# Fitting an antibody to the loops of an archaeal initiation factor

A surface made mostly of loops poses an awkward chemical problem: exposed backbone and charged side chains need polar partners, while the nonpolar groups between them favor shelter from water. Here an antibody Fv faces such a site on translation initiation factor 2 subunit beta from Staphylothermus marinus. All structures and binding effects described here are computed, not measured.

Target sequence: MTRRIRDYKFEELLERAYSKLPARTVSKETFEVPRAEVMFVGGKTLILNFKQITDVINRDPKILQRYFVKELGVPAYMNESGQLILQGRFSSHVINRLIDLFVKKYVICPTCGSRFTKLIKKGKVFILKCEACGAETTLEAF

Starting antibody: VH: QITLKESGPTLVKPTQTLTLTCTVSGFSLTDYGVHWIRQPPGKALEWLGVIFLSGKTKYNAAFMSRLTITKDNSKNQVVLTMNNMDPVDTATYYCARSLRYTISLGYWGQGTLVTVSS VL: DIQMTQSPSSLSASVGDRVTITCKASQDVRFAVAWYQQKPGKAPKLLIYDASKRATGVPDRFSGSGYGTDFTFTISSLQPEDIATYFCQQALRAPLTFGQGTKLEIK

This is the structural model for those sequences.
């Protein structure tokens, strides 16, 4: 049995999930999230512009940090410069796909498509509250 | 090419029900909301309501008692129904599509003038 | 509901002039403002979204700025084909609300 299942399957599953996102090369009508600027230092991955990314998507950096910890299975720390440090080596491709998946599920309103949303933790779940249409969507917390 | 076109009657008598159809092309109604806006002659634009990609609707409070918006995703049609028409409802009626990720209106139909008179 | 108050209601200017139109929101709408051009007998056309971003195909002479409640739309050098009514719209939340419009004429 291929134990590469965990490593290969994660990459393949991420690719399948990403293929369901709207094409990012479609006309630039709206909202564009900066691409992660990735640097490797030893066995660690630095996301240099992490604060910029969270500012653009209007989310507390700790929320996206926790998302990376959950999805990648490694510890993560944010330094005073607003950079995220992941304990492991992850390509910019993987990092950017996780950011895009997070935005689709935890930022964009599934009812109206607006990006003007809030993420509110309520007990063991998140409530995605859309300012534009007023919809509330219950999401799995992490 | 993204297009929207309003169709329906151009003359309606007071108390009658107006039904307008917006036929869309170049995009899916499962991906974008479609709004209805009207403009009385020489006056400002008035937002009537929206049907979102999910099928959820929202209406201007001033009209919600007599306004219904529905859609058929497979027919590329959005339908406005407005009951109990009055001469003050005389206006050009537009349908418009939002941009992605916002409720700014990127694409507009040409509009149809609906006159309400005896 | 968020009210959008636009000024002036009408404006007359010469070709080549810089034209400025303002819009004030009754509540903080961040950068969620759009500007539209409407020529006589025609449907509105989106020029500016997100306060300052030009829509595809819109000439560089059209620009917008602002954040929060105060927004400005500018035509840097007025052209004859710019005769139209211009209006703002807040795009933060439904119900969508529009400014009453500014009718622009050429002297």

Numbering runs sequentially along each chain and follows no antibody convention. Each design adds a mutation to the reference, the best antibody so far, and is compared with it.

## CDR-L1 and the heavy-chain loops

Light-chain p.Arg30Val, in CDR-L1, is predicted to be harmless. Arginine lies against target Phe116, whereas the shorter valine finds no lasting partner. That contact may be dispensable, or offset by shifts in heavy-chain hydrogen bonding. The starting antibody remains the reference.

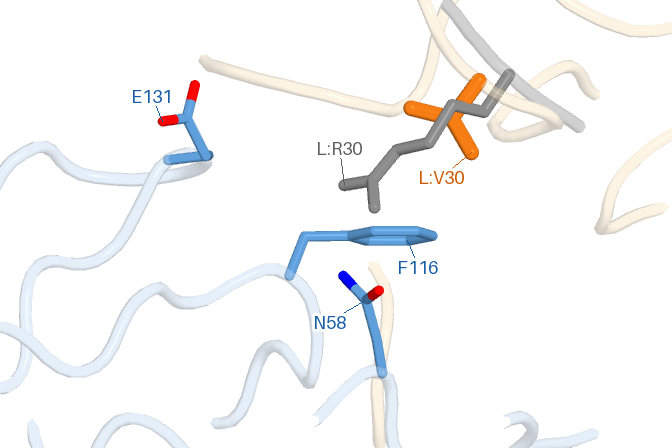
Light-chain p.Arg30Val, with the old side chain gray, the new one orange, and target Asn58, Phe116 and Glu131 blue. These views use one predicted model apiece and draw its polar contacts as dashes; the text goes by what most predictions agree on, which may be fewer bonds.

Heavy-chain p.Leu53Pro, in CDR-H2, leaves predicted affinity about level. Leucine touches target Thr111 and Cys112, and proline keeps only Cys112. Leucine's full reach seems unnecessary, but the mutation offers no advantage and is set aside.

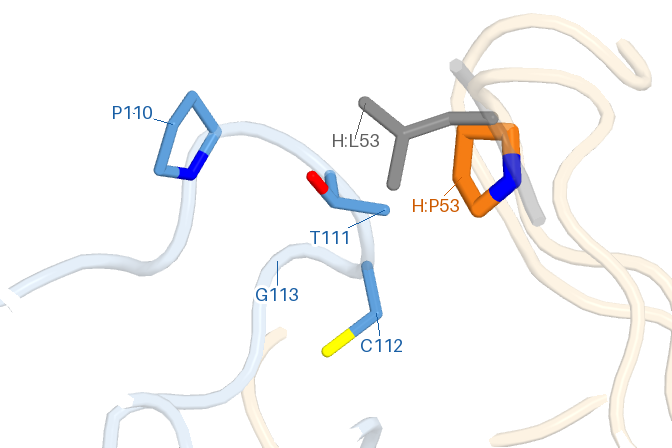
Heavy-chain p.Leu53Pro with target Pro110, Thr111, Cys112 and Gly113.

With heavy-chain p.Arg100Asp, in CDR-H3, predicted affinity falls. The arginine's backbone hydrogen-bonds to target Glu29 and Thr30. Aspartate keeps the Thr30 bond and engages target Ser27, but loses Glu29. A negative charge plausibly sits poorly near that glutamate, and the reference keeps arginine.

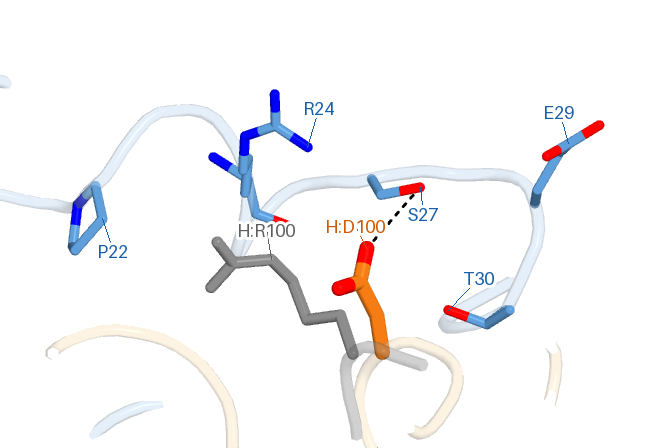
Heavy-chain p.Arg100Asp with target Arg24, Ser27, Glu29 and Thr30.

## CDR-H2 at the cysteine loops

The design carrying heavy-chain p.Phe52His is predicted to bind more weakly. Phenylalanine rests against target Cys112 and Cys133. Histidine keeps both and adds target Thr111, but nearby heavy-chain Ser54 and Lys56 lose hydrogen bonds to the target backbone. These cysteines may prefer a nonpolar ring, and phenylalanine stays.

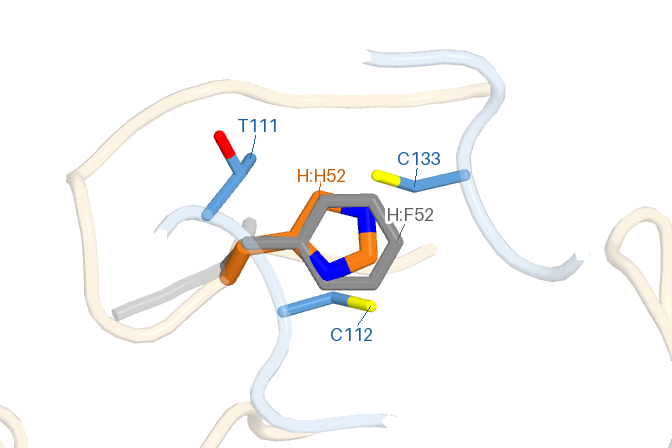
Heavy-chain p.Phe52His with target Thr111, Cys112 and Cys133.

Heavy-chain p.Lys56Asn is predicted to be harmful, though with some doubt. Both residues touch target Thr111, but asparagine lacks lysine's hydrogen bond to the backbone of target Cys133, presumably because it is shorter. Other contacts shift too, leaving the cause uncertain. The mutation is dropped.

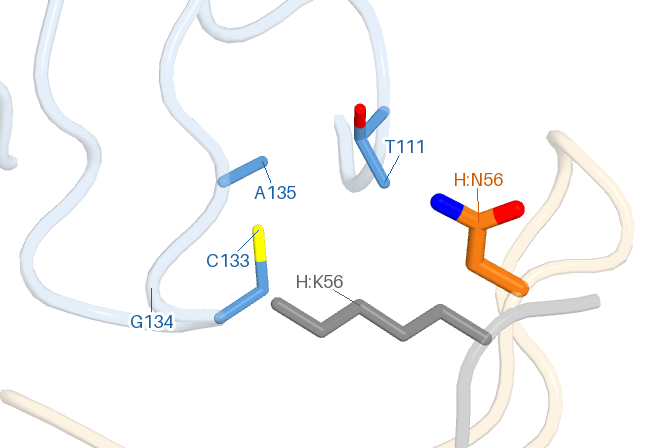
Heavy-chain p.Lys56Asn with target Thr111, Cys133, Gly134 and Ala135.

## CDR-H3 and the neighboring light chain

Predicted affinity holds steady with heavy-chain p.Leu99Gln. Leucine contacts target Glu29 and Thr30, and glutamine only Thr30. Heavy-chain Arg100 gains a salt bridge to Glu29, while light-chain Tyr49 loses hydrogen bonds to the target backbone. These changes may cancel, and the reference stands.

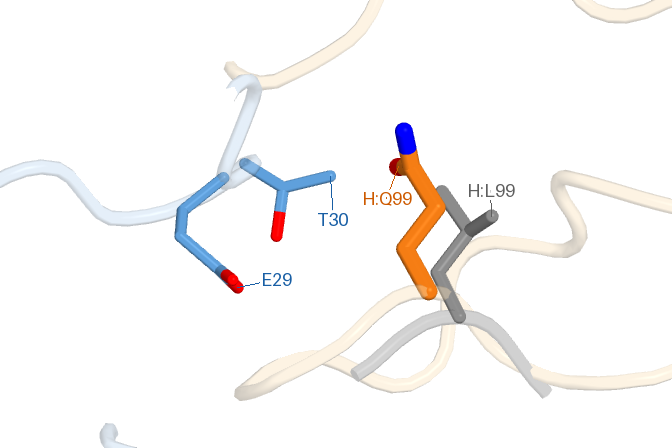
Heavy-chain p.Leu99Gln with target Glu29 and Thr30.

With heavy-chain p.Ile103Leu, predicted affinity rises. Isoleucine only grazes target Ala132, whereas leucine settles against it. The residues match in size, so moving the branch farther from the backbone probably improves the fit to alanine's methyl group. This design becomes the reference.

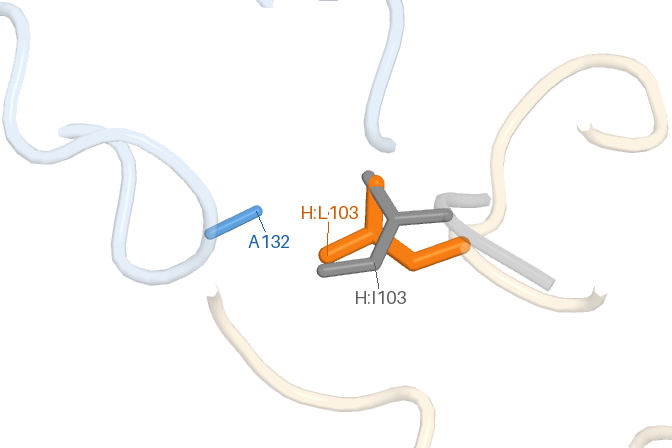
Heavy-chain p.Ile103Leu with target Ala132.

Light-chain p.Phe31Asn, in CDR-L1, is predicted to be slightly helpful. Phenylalanine presses against target Arg115 and Phe116, which asparagine scarcely reaches. Meanwhile, light-chain Arg30 gains a salt bridge to target Glu131. A smaller, polar residue may let this loop settle more comfortably. The mutation is carried forward.

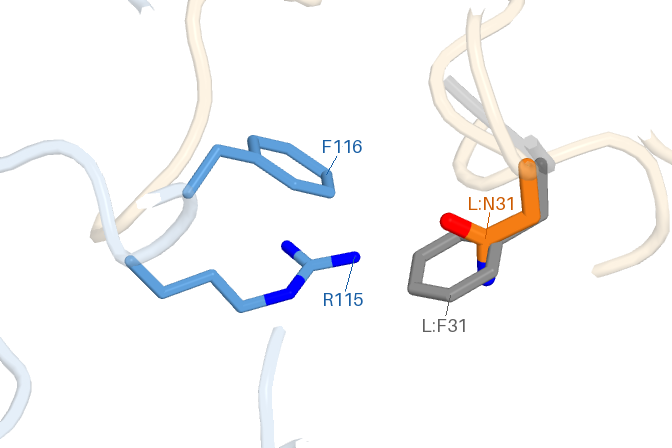
Light-chain p.Phe31Asn with target Arg115 and Phe116.

Heavy-chain p.Thr102Tyr lowers predicted affinity. Threonine skims target Ser114, Arg115 and Phe116, while tyrosine lies against target Thr30, Phe31 and Arg115. Adjacent heavy-chain Tyr101 loses its packing with Arg115, suggesting that the added ring competes for space. Threonine stays in the reference.

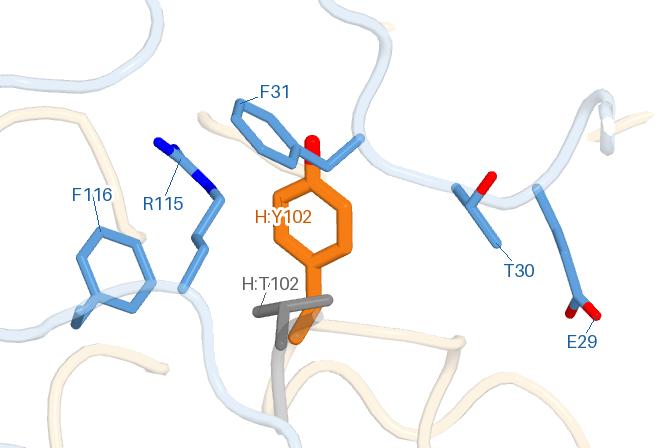
Heavy-chain p.Thr102Tyr with target Thr30, Phe31, Arg115 and Phe116.

## Polar side chains around the interface

Heavy-chain p.Lys56Asn, now applied to the updated reference, is predicted to be harmless. It again keeps target Thr111 and loses the bond to target Cys133. This time heavy-chain Asp31 gains a salt bridge to target Arg24, which may compensate. The cost of losing lysine seems to depend on context, and the mutation is not kept.

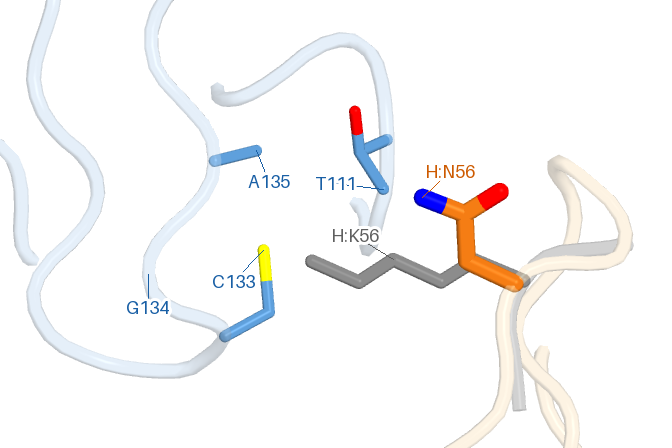
Heavy-chain p.Lys56Asn with target Thr111, Cys133, Gly134 and Ala135.

Heavy-chain p.Arg100His makes little difference to predicted affinity. In this reference, arginine only brushes target Glu29, Thr30 and Phe31. Histidine hydrogen-bonds to target Arg24 and rests against it and Thr30. Taken with the aspartate result, this suggests that losing the positive charge is tolerable, whereas reversing it is costly. The reference is unchanged.

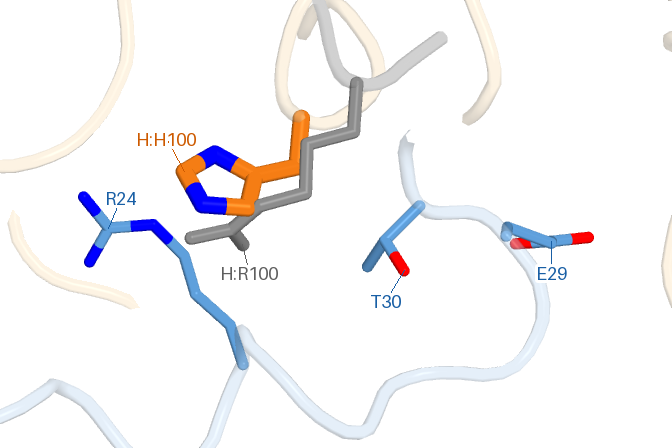
Heavy-chain p.Arg100His with target Arg24, Glu29 and Thr30.

The design with light-chain p.Asn31Trp is predicted to bind far more weakly. Tryptophan restores close contact with target Arg115 and Phe116, which asparagine hardly meets, but heavy-chain Tyr101 loses its packing with Arg115. Asparagine fares better than both phenylalanine and tryptophan, so aromatic bulk probably crowds this spot. Asparagine is retained.

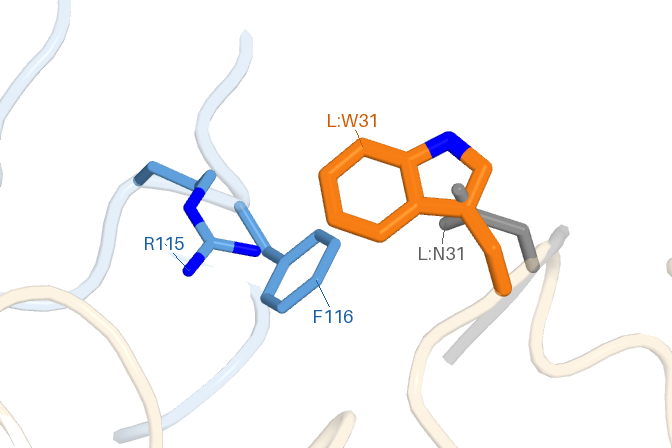
Light-chain p.Asn31Trp with target Arg115 and Phe116.

## Along CDR-H3

With heavy-chain p.Thr102Gln, predicted affinity rises slightly. Like threonine, glutamine makes only glancing contact with target Ser114, Arg115 and Phe116, so the contacts do not explain the gain. Heavy-chain Tyr101 loses its packing with Arg115 here too, so that loss alone is unlikely to explain the earlier setbacks. This design becomes the reference.

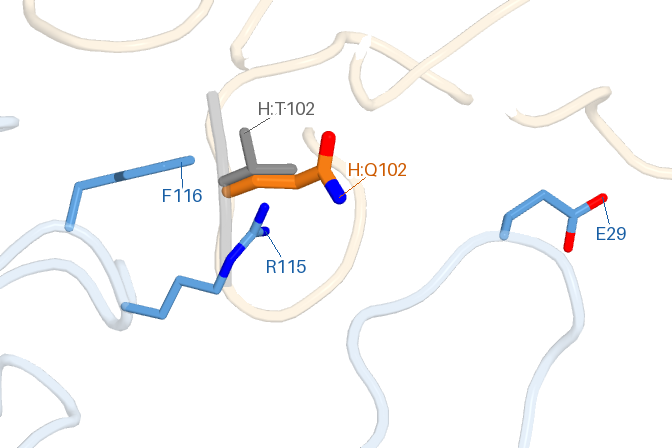
Heavy-chain p.Thr102Gln with target Glu29, Arg115 and Phe116.

Heavy-chain p.Leu105Ala gives a design predicted to bind a little more tightly. Neither residue has a persistent contact with the target. Elsewhere in the heavy chain, Phe52 now touches target Thr111, Leu103 reaches target Cys112, and Lys58 hydrogen-bonds to the backbone of target Cys133. The smaller side chain may act indirectly by letting the loops resettle. The mutation is kept.

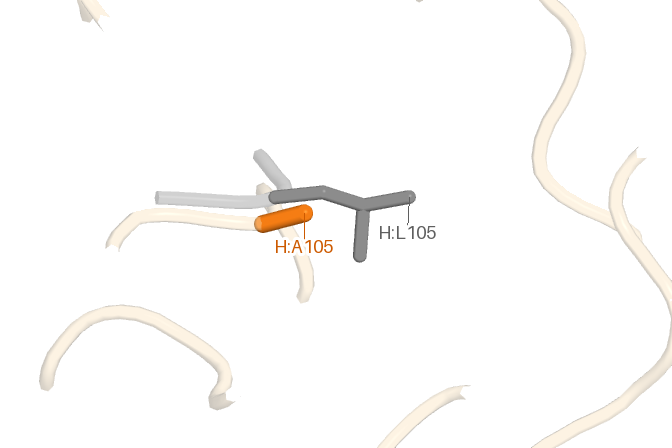
Heavy-chain p.Leu105Ala, with no target residue near enough to appear.

Heavy-chain p.Tyr101His is predicted to be harmful. Both rings lie against target Phe31 and Ile108, and both residues form a backbone hydrogen bond with target Arg115. The smaller, more polar histidine may cover this hydrophobic patch less well. Heavy-chain Leu99 and Tyr107 also lose contact with target Glu29. Tyrosine stays.

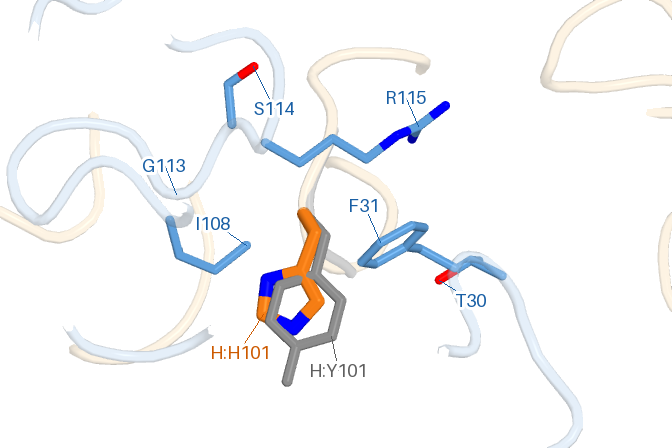
Heavy-chain p.Tyr101His with target Thr30, Phe31, Ile108 and Arg115.

## The whole interface

The best design combines heavy-chain p.Thr102Gln, p.Ile103Leu and p.Leu105Ala with light-chain p.Phe31Asn. It is predicted to bind far more tightly than the starting antibody, and its interface is modelled with confidence.

Final antibody: VH: QITLKESGPTLVKPTQTLTLTCTVSGFSLTDYGVHWIRQPPGKALEWLGVIFLSGKTKYNAAFMSRLTITKDNSKNQVVLTMNNMDPVDTATYYCARSLRYQLSAGYWGQGTLVTVSS VL: DIQMTQSPSSLSASVGDRVTITCKASQDVRNAVAWYQQKPGKAPKLLIYDASKRATGVPDRFSGSGYGTDFTFTISSLQPEDIATYFCQQALRAPLTFGQGTKLEIK

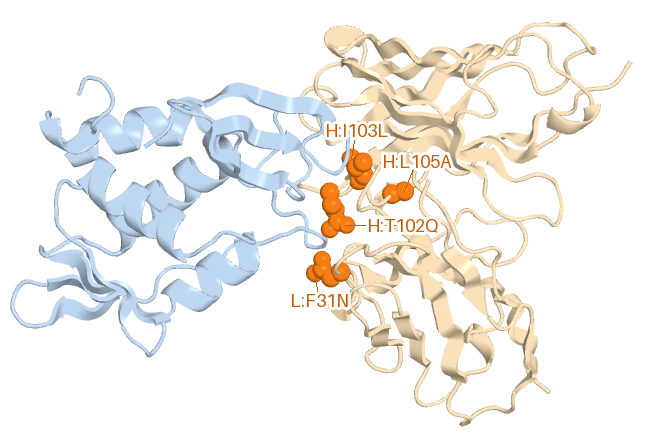
The final complex, with the target pale blue, the antibody pale orange and the mutated side chains as orange spheres.

The predictions favor well-fitted hydrophobic contacts from the heavy chain: Phe52 against the target's cysteine loops, Tyr101 over target Phe31 and Ile108, and Leu103 against target Cys112 and Ala132. Polar contacts surround them in the model, although the mutations do not test them directly. Heavy-chain Ser54 and Lys58 bond to the target backbone, and light-chain Asp50 and Arg93 pair with target Arg115 and Glu131, respectively.

Near target Arg115 and Phe116, the predictions favor polar residues that make little contact, namely light-chain Asn31 and heavy-chain Gln102. Away from the target, they slightly prefer a small residue at heavy-chain position 105. They disfavor bulky rings at light-chain 31 and heavy-chain 102, histidine at heavy-chain 52 or 101, and aspartate at heavy-chain 100. On this surface, the shape and chemistry of a side chain appear to matter more to predicted affinity than how much of the target it touches.